The starting design was a 75-residue minibinder that laid its second and third helices against the delta subunit of nitrate reductase 1 from Selenomonadaceae. All structures and outcomes here are model predictions, and experiments might show different effects on binding.

Target sequence: MMTETTEYQKTLSLAAYLFAYPHAEWWTKLPACRQEAASLENPQNKQIILDTLDYIEIMGHKEYEELYVRTFEFSANTNLYLTMHDRTDFGKQAREMLEFKNLFLDNGYDLNKELPDFLPALLELAAHLSAEQAGKVLSRIQPKIELLRQRFVAAKLAHTFLLDVILTETDELEGATA

Starting binder sequence: SSLSDEDRDEVTRFVVDVLRDVIRRFGGEDEEVQAFIRRVITLAPFVLEFGEDEDDVEEFIDRVRRWKDRLIRVQ

A model of the two together, with the target as the first chain:
């Protein structure tokens, strides 16, 4: 458990939170999320995250939860389970899923019943790693994020720009470790 | 995996029962139902291979039930 957080760790944790299911407790933590977002140094990431918070709060609990379930859990095109978009055979999907599981295991994290291709879980993993290891995790999922972004644009989703925050951090972490 | 035979049987029976119930309620052709099915059949083998004890089985069942509750809310 880290005792201090860096800019990329805050950014990835916020992105993970904003992609997480909005259960009752989730809503009670939005003021803290807004405070954390306001402390970000990168002005574009800060504004995107604050705009996303505004959008969610304006929509409200019931409508946002319904949108979340339809869009991020059960839509074939926009769900957050990164291996399920290609519709490959189960053998290929199982091998890719194991590869994602190994991202957690190789860094000493237990997946603990979540599917290892779930985007919020991968973001939270990266947020707890060194810059080098976080960069490796994000680079591995980057093609999946890019595909998902195209689908978010087509569906006109507000969360589209949150994917850009993730891609910006991926580029910065790759540049820092190159 | 270190799951007992009883734990493995519990996972298998639960999966059959939950999928049958969802398909009976909503039909198997609905896109959201198909997403639920795919997620369950992907997670169950993971639990059977990497699960260690009955707590892992309980969490698997609880997660699938939460997914089912959410599916019901959008149907």
């Amino acid at each position: 458990m880290m005792t201090e957080t860096t800019e990329y760790q805050k950014t990835l944790s916020l992105a993970a939170y904003l992609f997480a299911y909005p259960h009752a407790e989730w809503w009670t933590k939005l003021p803290a999320c807004r405070q954390e977002a306001a402390s970000l140094e990168n002005p574009q990431n800060k504004q995107i995250i604050l705009d996303t918070l505004d959008y969610i709060e304006i929509m409200g609990h019931k409508e946002y939860e319904e949108l979340y379930v339809r869009t991020f859990e059960f839509s074939a095109n926009t769900n957050l389970y990164l291996t399920m978009h290609d519709r490959t055979d189960f053998g290929k999907q199982a091998r890719e899923m194991l590869e994602f599981k190994n991202l957690f295991l190789d860094n000493g994290y237990d997946l603990n019943k979540e599917l290892p291709d779930f985007l919020p879980a991968l973001l939270e993993l990266a947020a707890h790693l060194s810059a080098e290891q976080a960069g490796k995790v994000l680079s591995r999922i980057q093609p999946k994020i890019e595909l998902l972004r195209q689908r978010f644009v087509a569906a006109k989703l507000a969360h589209t720009f949150l994917l850009d925050v993730i891609l910006t951090e991926t580029d910065e972490l790759e540049g820092a470790t190159a | 995996s270190s799951l007992s035979d009883e734990d493995r049987d519990e996972v298998t029976r639960f999966v059959v029962d939950v999928l049958r119930d969802v398909i009976r309620r909503f039909g198997g052709e609905d896109e959201e139902v198909q997403a639920f099915i795919r997620r369950v059949i992907t997670l169950a083998p993971f639990v059977l291979e990497f699960g260690e004890d009955e707590d892992d089985v309980e969490e698997f069942i609880d997660r699938v039930r939460r997914w089912k509750d959410r599916l019901i809310r959008v149907q």

The binder's Glu32, Ala35, Phe36 and Leu71 gathered around target Phe74. Further along the second helix, Ile41, Thr42, Leu43, Phe46 and Phe50 met a largely nonpolar surface that included target Met84, Phe90, Met97, Leu98 and Leu115. On the third helix, binder Asp56, Arg63, Arg70 and Arg73 formed salt bridges with target Lys113, Glu114, Glu73 and Glu65, respectively.

Round 1 tried L71I in the third helix, and the modelled interaction got weaker. Leucine had rested against target Phe74, but the isoleucine variant gave no reliable pose, so its contacts could not be compared and the cause remained uncertain. The starting design was kept.

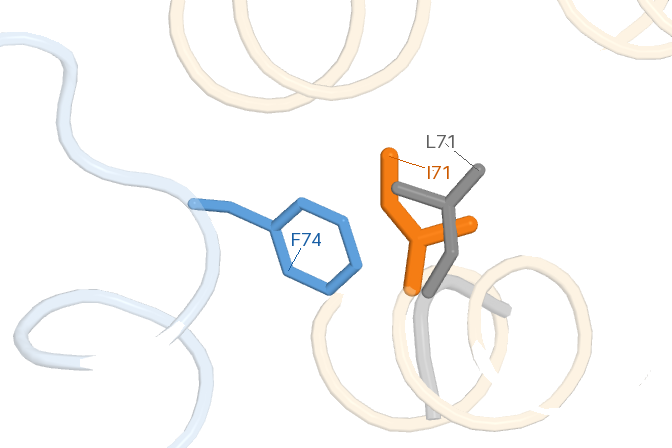
L71I beside target Phe74, with the old side chain gray, the new one orange and the target blue. Only one of the repeated predictions is pictured each time, with dashes for its possible hydrogen bonds; some don't hold up in repeat predictions, and the text doesn't count them.

In round 2, E32Q in the second helix was predicted to be tolerated, with no real gain, and was not adopted. Glutamine touched target Phe74 just as glutamate had, which suggests that the negative charge was dispensable in this design.

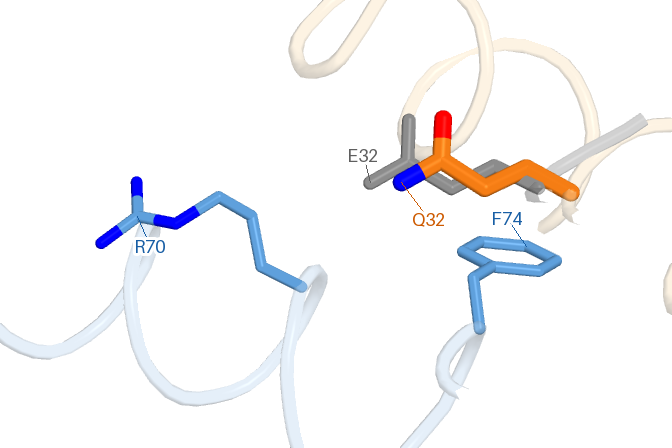
E32Q with target Arg70 and Phe74.

Round 3 brought R70K in the binder's third helix, which scored level with the start and was set aside. Lysine preserved the packing on target Tyr21 and Val69 and the salt bridge to target Glu73. Either long, positive side chain seemed able to do this job.

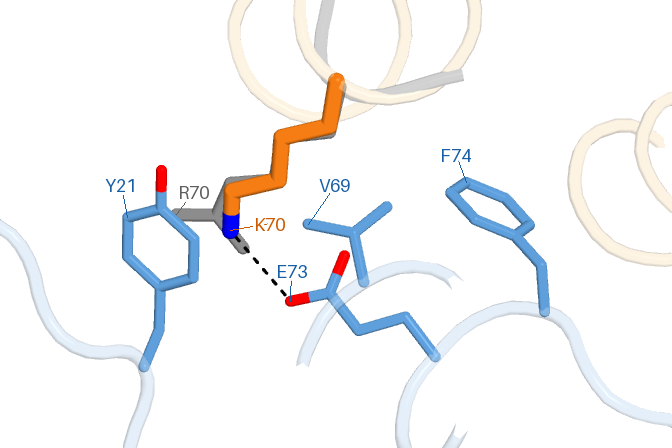
R70K with target Tyr21, Val69, Glu73 and Phe74.

With F46Y in round 4, predicted affinity was higher, and this became the best design so far. The second-helix phenylalanine had contacted target Met97, Lys101 and Pro116, whereas tyrosine lay against Ala94, Met97 and Leu98. Binder Phe50 also reached target Ala94, and binder Arg39 gained a salt bridge to target Glu73, although binder Asp56 lost its bridge to target Lys113. No hydrogen bond appeared for the new hydroxyl, so the benefit may have come from better seating on the target helix.

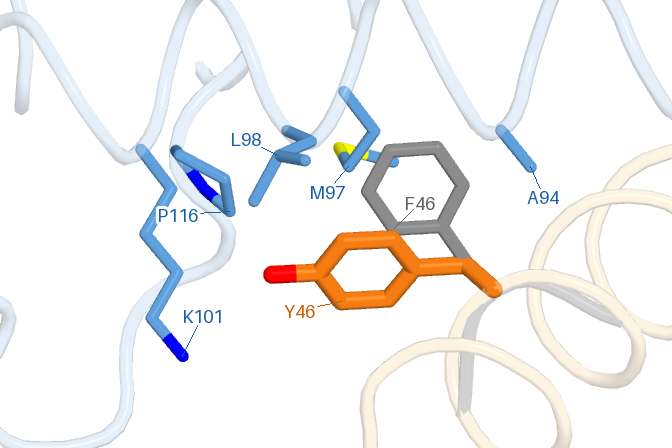
F46Y with target Ala94, Met97, Leu98, Lys101 and Pro116, the old binder laid onto the new pose.

Round 5's V74L, near the binder's C-terminus, was computed to be unfavorable and was dropped. Valine had nestled against target Glu66, Val69 and Arg70, with a backbone hydrogen bond to that arginine. Leucine touched only target Arg70 and Phe74 and lost the bond, perhaps because its extra length displaced the helix end.

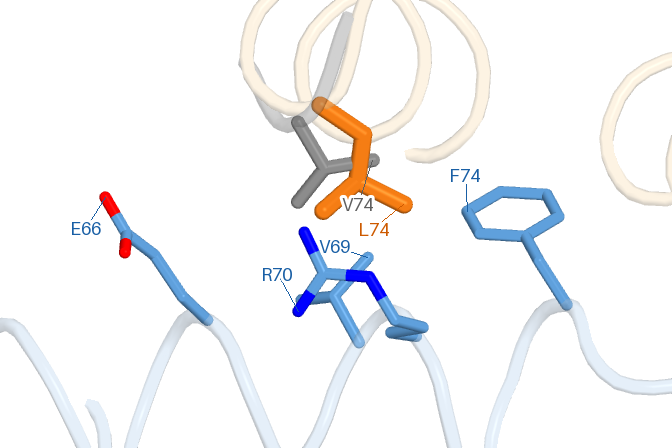
V74L with target Glu66, Val69, Arg70 and Phe74.

In round 6, L71F left predicted affinity about the same and was not kept. The ring contacted target Phe74 as leucine had, so the added bulk brought no new partner. Meanwhile binder Glu32 lost touch with Phe74.

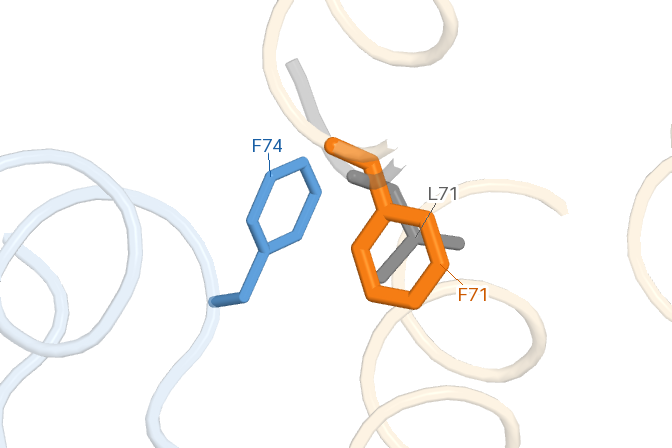
L71F beside target Phe74.

L43N, in round 7, scored below the best design so far and was discarded. This second-helix position still touched target Leu115, but a polar amide is probably a poorer partner for it than another leucine. Nearby, the salt bridge to target Glu114 passed from binder Arg63 to Arg66, and binder Trp67 stopped packing on target Tyr81.

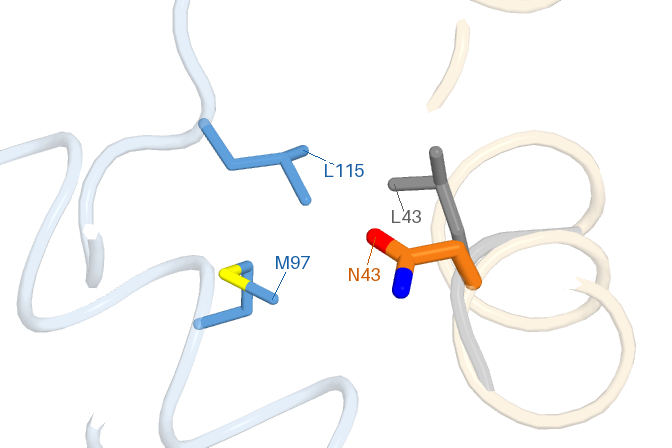
L43N with target Met97 and Leu115.

Round 8 introduced E59L in the third helix, which was predicted to be advantageous and joined F46Y. Both side chains lay against target Lys113, so the contacts alone did not explain the gain. Glutamate had formed no salt bridge there, and leucine may simply have suited the hydrocarbon stem of the lysine better.

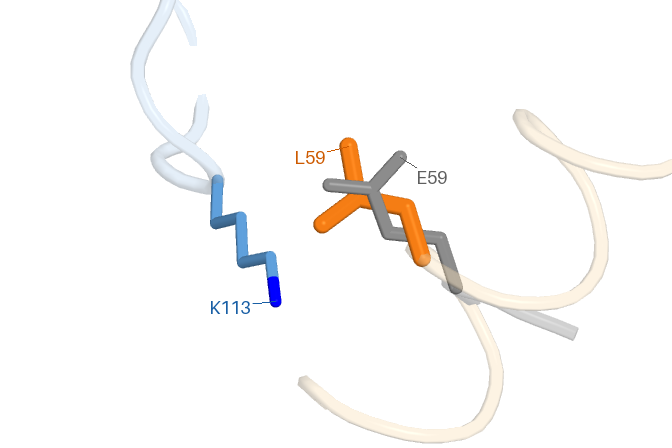
E59L beside target Lys113.

The modelled interaction got stronger with W67M in round 9, and the mutation was carried forward. In the third helix, tryptophan had hydrogen-bonded to target Glu73 and Tyr81 and packed on Phe74, Tyr81 and Leu115. Methionine kept only Phe74, but its neighbours rearranged. Binder Arg63 gave up a hydrogen bond to the backbone of target Lys113 and took over the bonding to Glu73 and Tyr81, while binder Arg39 exchanged a bond to the Glu73 backbone for a salt bridge with target Asp117. The slimmer, flexible side chain may have given them room to settle.

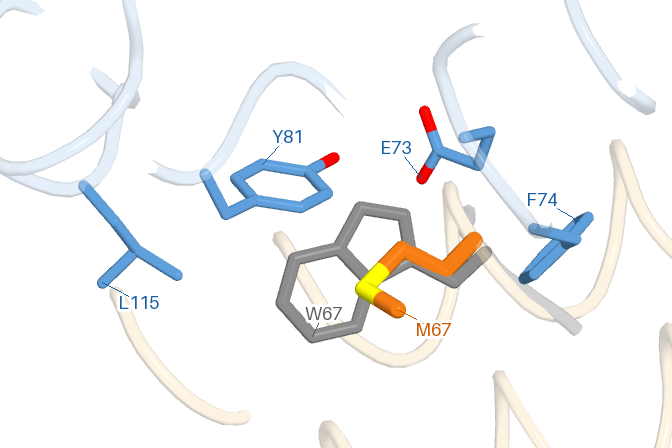
W67M with target Glu73, Phe74, Tyr81 and Leu115.

Round 10's E32R was predicted to be severely damaging and was rejected. Arginine still touched target Phe74, but it put a positive charge close to target Arg70, and binder Arg63 lost its bonds to target Glu73 and Tyr81. Since neutral glutamine had been tolerated, repulsion was a likelier cause than loss of the acid.

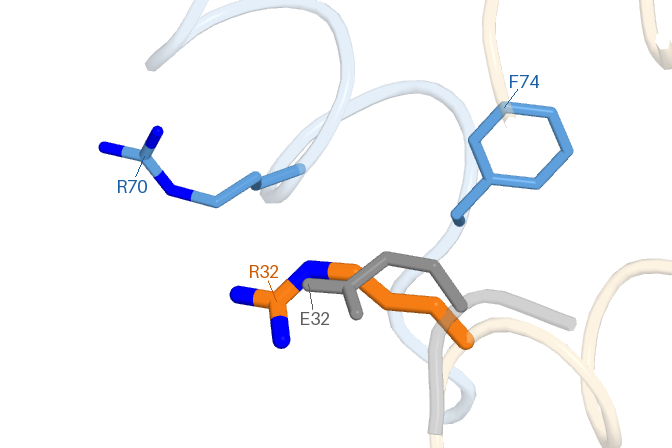
E32R with target Arg70 and Phe74.

Predicted affinity was far lower with T42L in round 11, so threonine stayed. It had fitted against target Met84 and Gln93. Leucine kept both and added Phe90, but binder Tyr46, one helical turn away, came off target Leu98. The larger side chain may have disturbed the seating of the second helix.

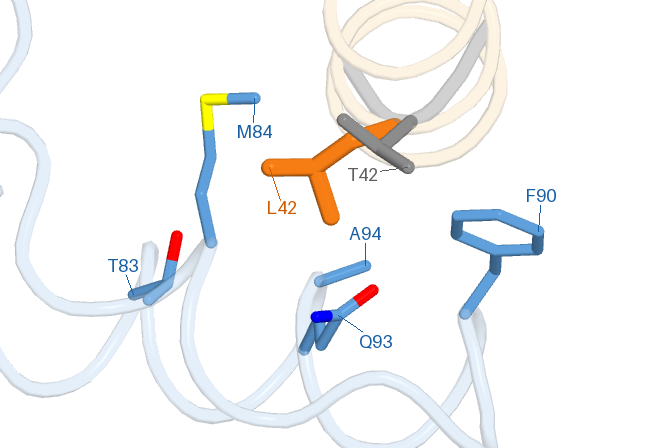
T42L with target Thr83, Met84, Phe90, Gln93 and Ala94.

Round 12 tested T42Y, which also scored below the best design so far, though by less, and was dropped. Tyrosine likewise added target Phe90, while the salt bridges from binder Arg39 to target Asp117 and from binder Arg63 to target Glu114 disappeared. Both results suggested that a small residue suits this spot, although size alone could not explain why leucine fared worse.

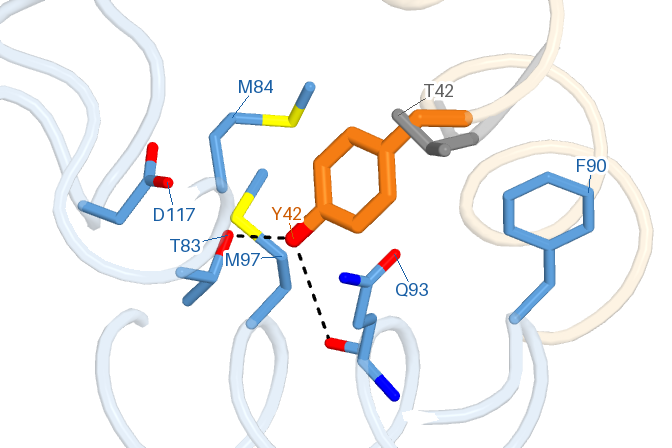
T42Y with target Thr83, Met84, Phe90, Gln93, Met97 and Asp117.

In round 13, E31D made no appreciable difference to the modelled interaction and was not retained. By then this second-helix position only grazed target Phe74 with either acid, so shortening it probably had little to disturb.

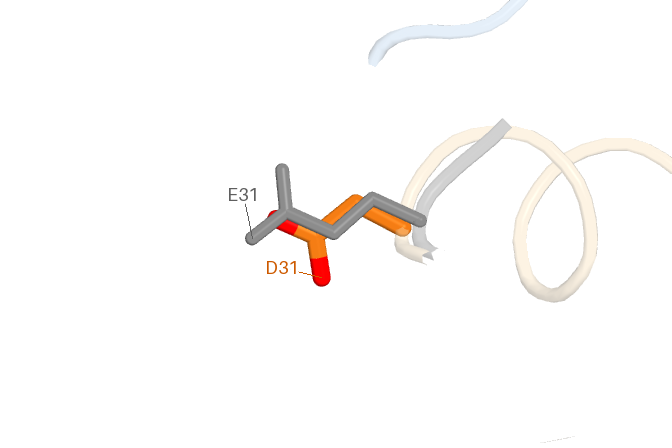
E31D, with no target residue near enough to be drawn.

Round 14 repeated L71F, now alongside Leu59 and Met67, and it was computed to be strongly unfavorable. As before, the ring met target Phe74 and binder Glu32 lost that contact. This time binder Arg38 and Arg39 also left target Met84, while Arg39 gained a contact with Phe74 and binder Pro45 one with target Phe90. The rearranged interface apparently could no longer absorb the extra bulk, and leucine was kept.

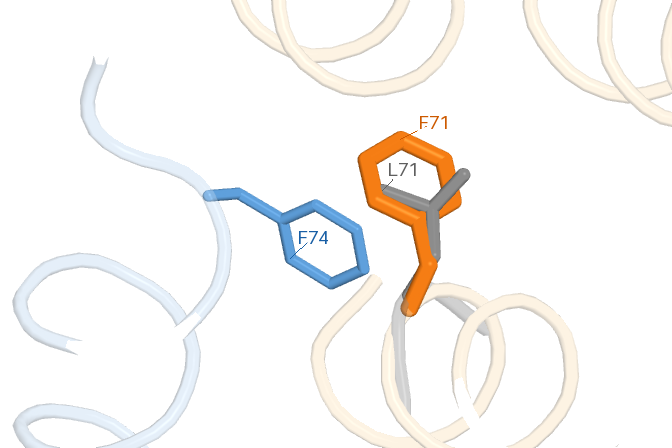
L71F beside target Phe74.

R63H, in round 15, scored above the best design so far and replaced it. Arginine had bridged to target Glu73 and Glu114, hydrogen-bonded to Tyr81 and packed on Leu115. Histidine gave up those polar bonds and packed on both Tyr81 and Leu115, while binder Met67 gained contact with target Glu73. A compact ring may fit this partly nonpolar site better than a long, charged side chain that is costly to strip of water.

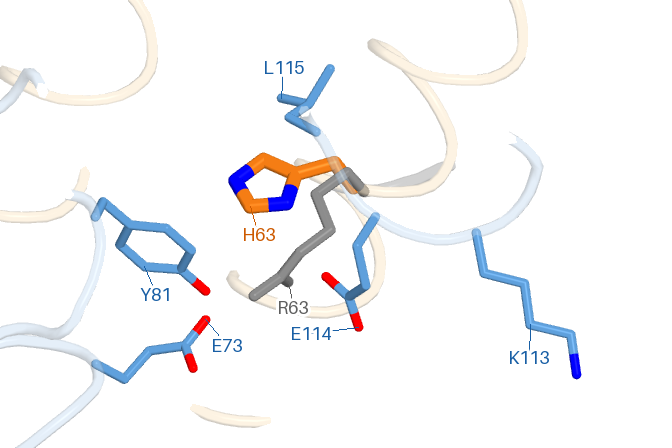
R63H with target Glu73, Tyr81, Lys113, Glu114 and Leu115.

In round 16, M67Y was predicted to be tolerated but no better, so methionine remained. Tyrosine kept the packing on target Glu73 and Phe74, added Tyr81 and hydrogen-bonded to the Glu73 backbone. An aromatic ring could evidently fit here beside binder His63, but its extra contacts brought no computed benefit.

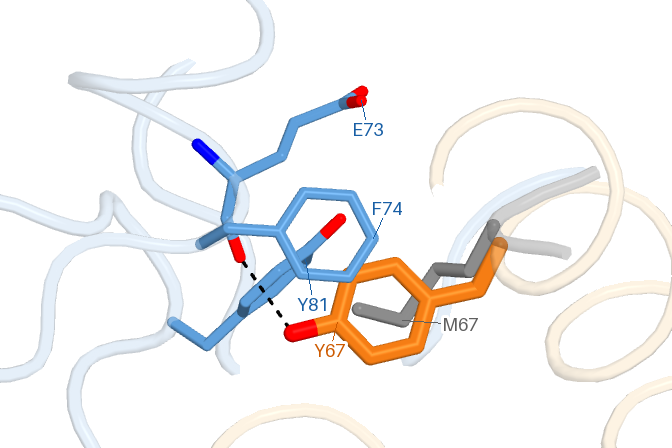
M67Y with target Glu73, Phe74 and Tyr81.

The best design overall carried F46Y, E59L, R63H and W67M. It scored far above the start, and its interface was predicted with confidence.

Final binder sequence: SSLSDEDRDEVTRFVVDVLRDVIRRFGGEDEEVQAFIRRVITLAPYVLEFGEDEDDVELFIDHVRRMKDRLIRVQ

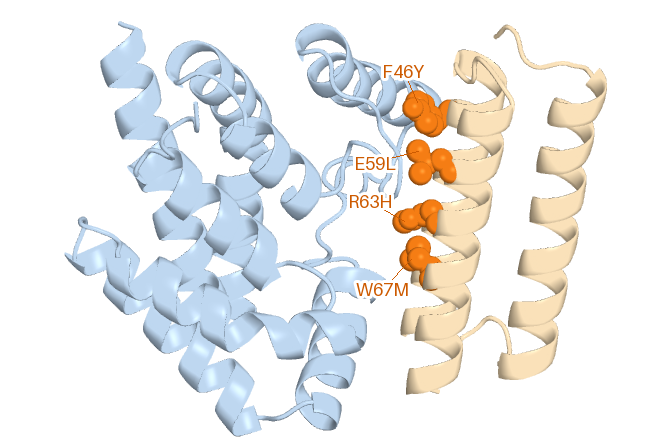
The final complex, with the target pale blue, the binder pale orange and the side chains that differ from the start as orange spheres.

For this target, the predictions favor well-fitted packing bordered by complementary charges. On the binder's second helix, they favor tyrosine at 46, beside Phe50, to cover target Ala94, Met97 and Leu98, a small threonine at 42 against target Met84 and Gln93, and leucine at 43 against target Leu115. On the third helix, they favor leucine at 59, which finally lay against target Leu111, Lys113 and Leu115, histidine at 63 against target Tyr81 and Leu115, and a compact valine at 74. Target Phe74 was best served by leucine at binder position 71 and methionine or tyrosine at 67, together with the unchanged Ala35 and Phe36.

Among the charges, binder position 70 accepted arginine or lysine opposite target Glu73. Position 32 accepted glutamate or glutamine, and the glutamate ended up paired with target Arg70. Binder Arg39, Asp56, Arg66 and Arg73 finished in salt bridges with target Asp117, Lys101, Glu114 and Glu65, respectively, though none was tested by mutation.

The predictions argue against a positive charge at binder position 32, a polar amide at 43, larger side chains at 42 or 74, and phenylalanine or, less certainly, isoleucine at 71. They also favor judging fit over adding contacts, and retesting a tolerated mutation once its neighbours have changed.